The target is fumarase D, a bacterial protein.

Target sequence: MGNLTKDDELYREMCRVVGKVVLEMRDLGQEPKHIVIAGVLRTALANQRIQRSDLEKQAMETVIKALAS

Starting minibinder sequence: SPNYNIDEMVEAVRNGEAADVADFILENGPSAETLKTVAEKLSETALTALLTAVVEEAPSEKAAEEVLTKLLGPENADNVRWWLELADELKADQ

The two are predicted to dock like this:
Amino acid sequence: MGNLTKDDELYREMCRVVGKVVLEMRDLGQEPKHIVIAGVLRTALANQRIQRSDLEKQAMETVIKALAS
Amino acid sequence: SPNYNIDEMVEAVRNGEAADVADFILENGPSAETLKTVAEKLSETALTALLTAVVEEAPSEKAAEEVLTKLLGPENADNVRWWLELADELKADQ
Repeated sequence: MGNLTKDDELYREMCRVVGKVVLEMRDLGQEPKHIVIAGVLRTALANQRIQRSDLEKQAMETVIKALAS
Repeated sequence: SPNYNIDEMVEAVRNGEAADVADFILENGPSAETLKTVAEKLSETALTALLTAVVEEAPSEKAAEEVLTKLLGPENADNVRWWLELADELKADQ
């Protein structure tokens, strides 16, 4: 348990943010296309009212880059 | 097509009918003030469903850009540009 690297911590956070978006999209009856997931995260990052940890911001940015290619 | 007020647009997007709302917006050209209010009432995921539908339904890039700018606000020009490029990526995914 105490042997997780920072890269593993980031990967877990990436999974968390994607999973949350996918489930929210399912609640709206939307297909979770990878481009749309990236769009949700990008729109969320533009909302400066939400305070986010550096880890969460980094995870969101990394997912956007990975899914919008 | 249906004639939507603000609350009806919001409810319809929340119920998975973003394509119908996008068609209404593109056909009827609601004011920037109206679309700002709609955007403010939607969650980020629901707003994104509407943004996606606008990109998919618009008859031209200029029509999409006008509506996206009203929904996201003129201060978010970088985000508007990103959404316009999304249409090209959807075509590339085929």

All structures and binding effects described here are computed predictions, not laboratory measurements.

## Position 93

What happens when binder Asp93 changes to Gln? Predicted binding holds steady, so the starting design stays. Asp93, in helix 6, only grazes the target's Ile35, and Gln finds no lasting partner, so little seems to be at stake.

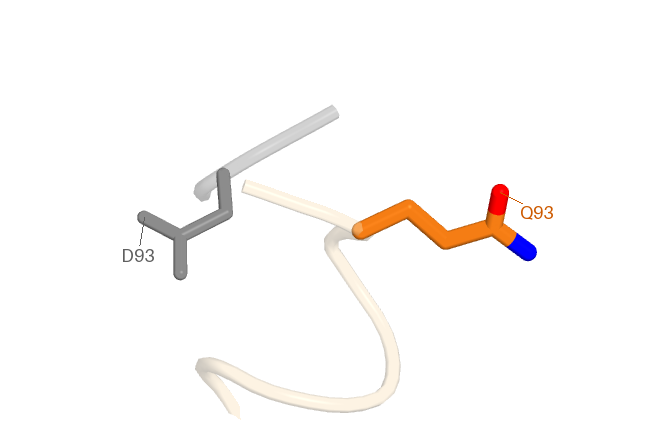
Asp93 to Gln, overlaid on the new pose, with the old side chain gray and the new one orange; target residues, blue elsewhere, are too distant to appear. Dashes in these pictures mark polar contacts in a single prediction; the text counts only contacts that most of the models share.

## Position 45

How does Thr45 to Trp fare? Computed binding goes down, and Thr stays. From helix 4, Thr45 hydrogen-bonds to the target's Glu24 and nestles against Met25, Leu28 and Val40. Trp cannot be placed reliably, perhaps because its rings are too large for this site.

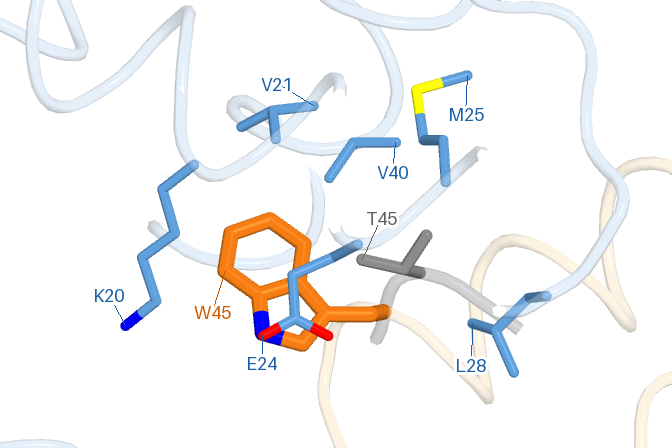
Thr45 to Trp among target residues including Glu24, Met25, Leu28 and Val40.

## Positions 37 and 45

What about Thr37 to Ala together with Thr45 to Val? Predicted binding is about the same, and neither is kept. Position 37, in helix 3, has no stable target contact either way. Val45 loses the hydrogen bond to target Glu24 but keeps Thr's packing, suggesting that shape matters more than the hydroxyl.

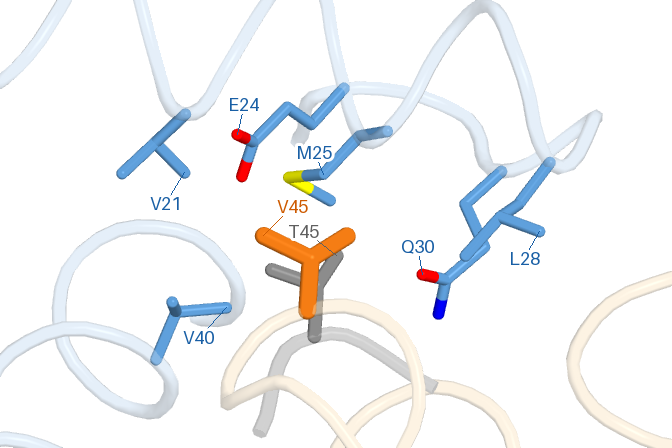
Thr45 to Val near target Glu24, Met25, Leu28 and Val40.

## Position 86

Does Leu86 to Gln make a difference? Predicted binding is far stronger, making this the best design so far. Both side chains rest against the target's Ile35 from helix 6. Elsewhere, binder Thr48 gains contact with target Gly39 and a hydrogen bond to Thr43. The binder may sit differently, though the local contacts don't explain so large a gain.

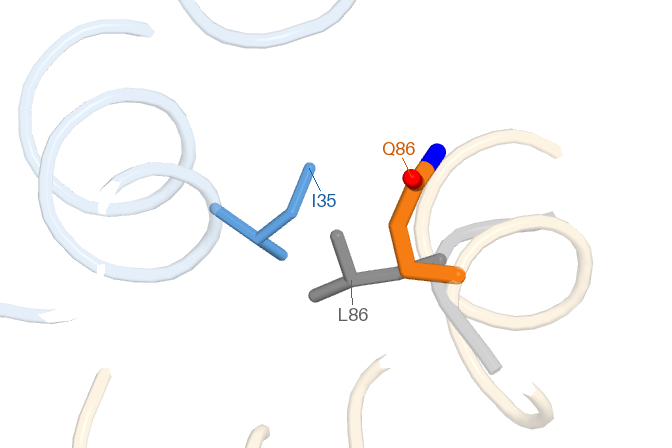
Leu86 to Gln beside target Ile35.

## Position 79

With Gln86 in place, what does Asn79 to Val do? Computed binding barely moves, so Asn stays. This helix 6 residue trades a hydrogen bond to target Arg42 for packing against it. Binder Glu44 and Asp78 gain salt bridges to target Arg52 and Arg42, while binder Thr48 loses its new contacts, so the changes may cancel.

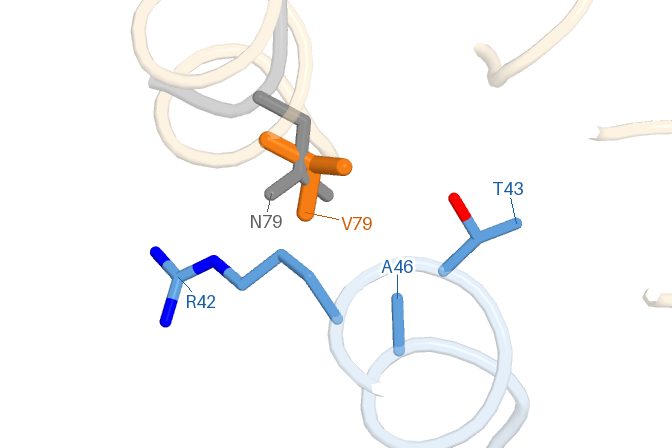
Asn79 to Val with target Arg42, Thr43 and Ala46.

## Positions 89 and 90

What comes of pairing Glu89 to Lys with Leu90 to Tyr? The design is a far poorer predicted binder and is dropped. In helix 6, Glu89 hydrogen-bonds to target His34, and both original residues lean on target Ile35. Lys89 loses that bond and only brushes Ile35 and Ala68, while Tyr90 shifts to target Lys33 and Val36. The looser hold on Ile35 is a plausible cause, but neither mutation can be singled out.

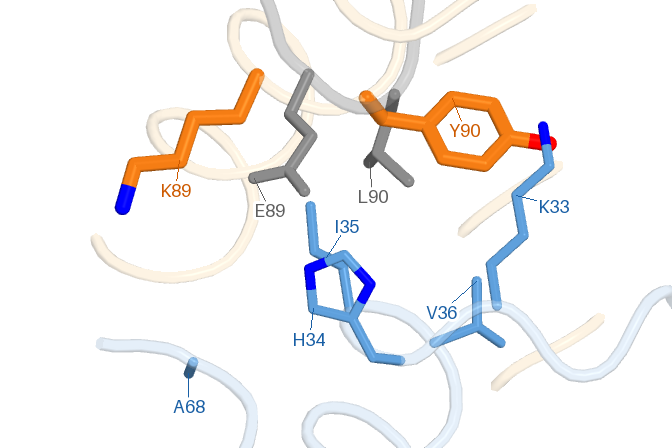
Glu89 to Lys and Leu90 to Tyr with target Lys33, His34, Ile35, Val36 and Ala68.

## Back to position 86

And if Gln86 changes to Val? Predicted binding is essentially unchanged, and Gln remains. Val touches target Ile35, as Gln and Leu do. Since a nonpolar residue serves equally well, Gln's advantage over Leu may reflect shape more than polarity.

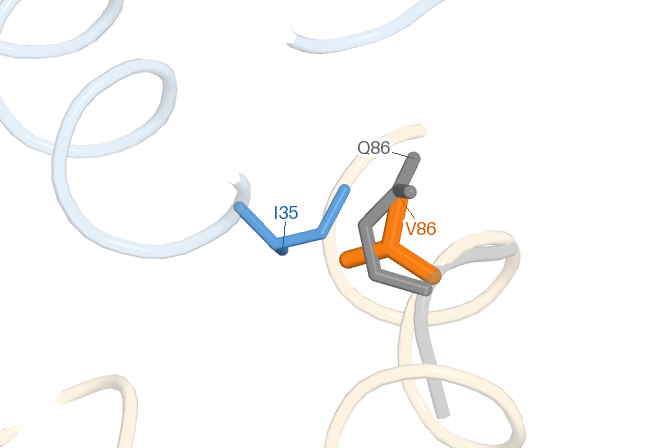
Gln86 to Val beside target Ile35.

## Position 82

What is the effect of Trp82 to Phe? It is predicted to impair binding, so Trp stays. From helix 6, Trp82 covers the target's Ala38, Gly39, Arg42 and Ala68. Phe swaps Ala68 for Ile35, and binder Glu44, Thr45 and Thr48 lose some packing, although polar contacts form elsewhere. The broader ring probably seats the binder better.

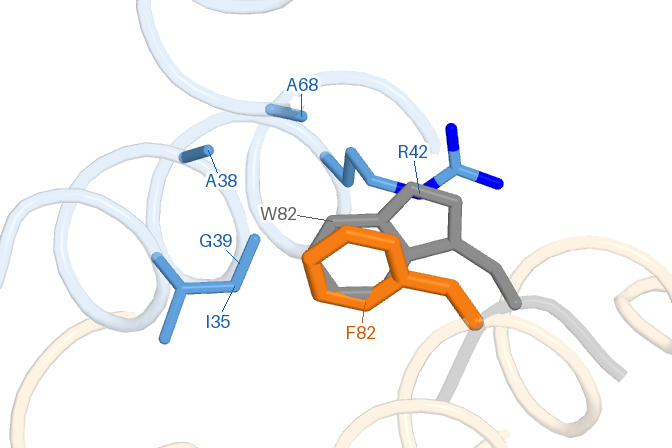
Trp82 to Phe with target Ile35, Ala38, Gly39, Arg42 and Ala68.

## Position 46

How does Ala46 to Leu compare? Computed binding stays level, and Ala is retained. In helix 4, Ala46 hardly reaches target Leu28. Leu makes fuller contact, but binder Ala49 comes away from target Gln30, possibly offsetting the gain.

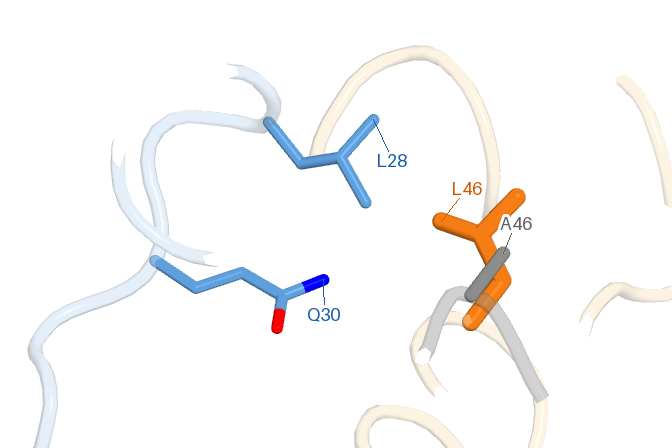
Ala46 to Leu near target Leu28 and Gln30.

## A ring at position 46

What about Ala46 to Tyr? Predicted binding is far weaker, so Ala stays again. Tyr lies against target Leu28, but binder Thr45 and Ala49 lose touch with target Val40 and Gln30, respectively. The bulky ring may wedge helix 4 away from the surface.

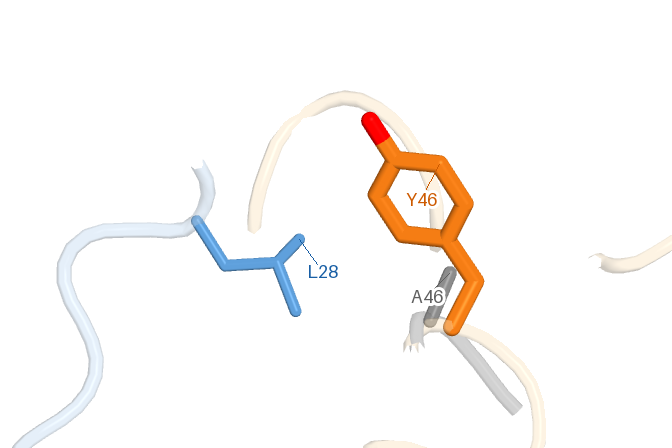
Ala46 to Tyr beside target Leu28.

## Alanine at position 45

What follows from trimming Thr45 to Ala? Computed binding goes down, and the mutation is discarded. Ala keeps contact with target Val40 but gives up Glu24, Met25 and Leu28, including the hydrogen bond. Because Val is tolerated without that bond, lost packing is the likelier cause.

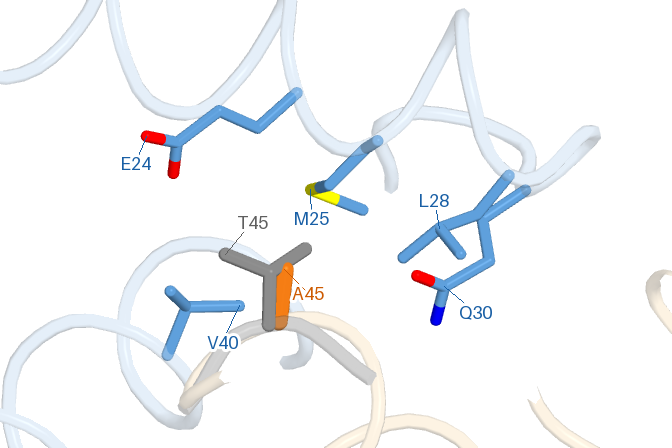
Thr45 to Ala with target Glu24, Met25, Leu28, Gln30 and Val40.

## Position 48

How does Thr48 to Gly turn out? It gives a better predicted binder, now the best design so far. Thr48, in helix 4, meets target Gly39 and Val40 and hydrogen-bonds to Thr43, whereas Gly only skims Gln30 and Val40. Removing the side chain may let the binder resettle: its Glu44 gains a salt bridge to target Arg52, its Asn79 bonds to Thr43 and its Trp82 reaches Ile35, though binder Glu44 and Thr45 lose other contacts.

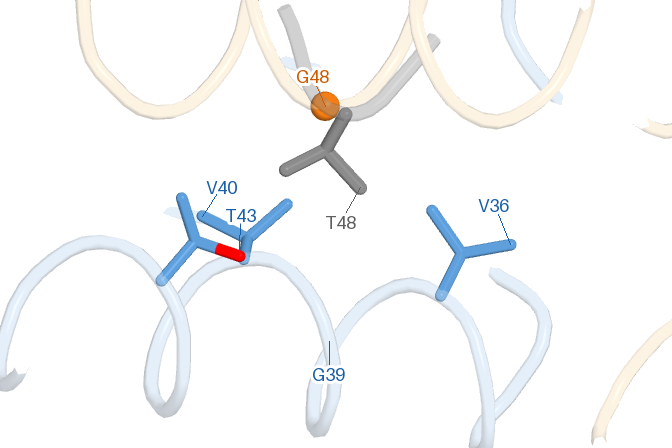
Thr48 to Gly facing target Val36, Gly39, Val40 and Thr43.

## Valine at position 45

With Gly48 carried forward, does Thr45 to Val matter? Predicted binding is much the same, so Thr remains. Val forfeits the hydrogen bond to target Glu24 but still touches it and Met25, and adds Val21 and Leu28. The extra nonpolar contact may compensate.

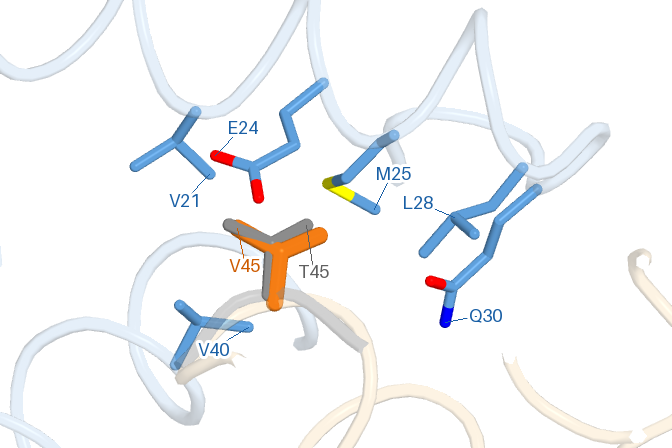
Thr45 to Val near target Val21, Glu24, Met25 and Leu28.

## Revisiting position 46

What does Ala46 to Leu do alongside Gly48? This time predicted binding is weaker, and Leu is rejected. Ala46 now sits against target Leu28 already, and Leu adds no new partner. The contacts don't explain the drop, though there may now be less room for a large side chain.

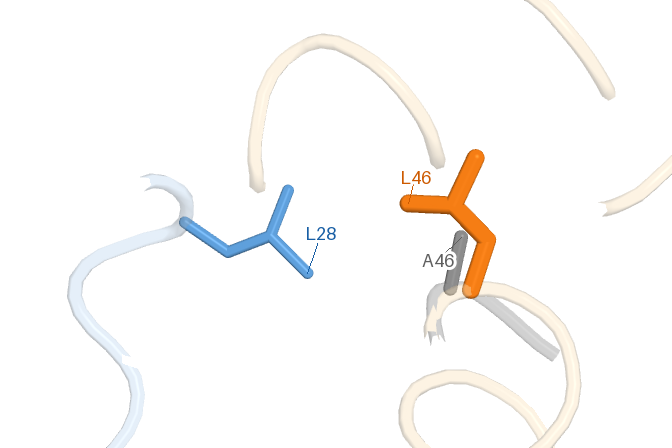
Ala46 to Leu next to target Leu28.

## Positions 49 and 79

What if Ala49 to Val is combined with Asn79 to Val? Computed binding goes up, and both join the best design so far. In helix 4, Val49 presses against target Leu28 and Gln30, which Ala scarcely reaches. Val79 gives up hydrogen bonds to target Arg42 and Thr43 and rests on Thr43. Binder Asp78 also gains a salt bridge to Arg42, and binder Glu89 a hydrogen bond to target His34. Val79's earlier neutral result hints that Val49 contributes, but that design still had Thr48, so the credit stays with the pair.

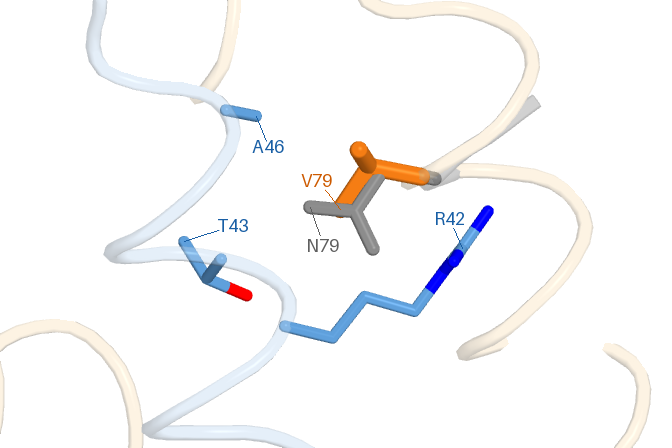
Asn79 to Val alongside target Arg42, Thr43 and Ala46.

## Position 51

How does the binder respond to Leu51 to Asp? Computed binding goes down sharply, so Leu stays. Leu51, in helix 4, makes only glancing contact with target Thr43, and the Asp design has no dependable pose. Leu may support the binder's own fold, where a charge would be costly.

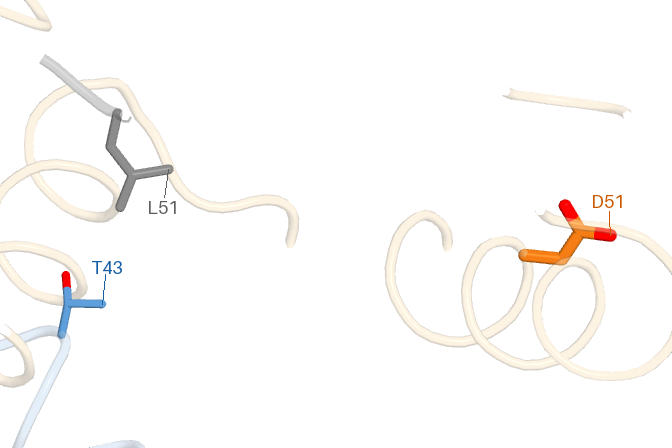
Leu51 to Asp, overlaid on the earlier design's pose, near target Thr43.

## What the predictions favor

The best design overall carries Thr48 to Gly, Ala49 to Val, Asn79 to Val and Leu86 to Gln, and is a far better predicted binder than the start, with a confidently modelled interface.

Its sequence: SPNYNIDEMVEAVRNGEAADVADFILENGPSAETLKTVAEKLSETALGVLLTAVVEEAPSEKAAEEVLTKLLGPENADVVRWWLEQADELKADQ

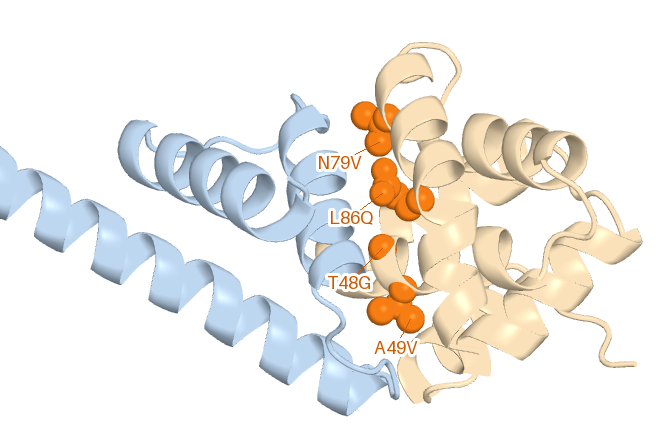
The final complex, with the target pale blue, the binder pale orange and the mutated side chains as orange spheres.

Along binder helix 4, the predictions favor compact side chains facing the target's Glu24, Met25, Leu28 and Gln30: Thr or Val at 45, Ala at 46, and Val at 49, tested together with Val79. Nearby, Gly is preferred to Thr at 48.

Along helix 6, they favor the broad ring of Trp82 over target Ala38, Gly39 and Arg42. Gln or Val at 86, with Glu89 and Leu90, suits target Ile35. The binder's acidic Glu44 and Asp78 pair with target Arg52 and Arg42, though neither is tested by mutation.

The predictions argue against Trp or Ala at 45, bulk at 46, Asp at 51, Phe at 82, Leu at 86, and Lys89 combined with Tyr90.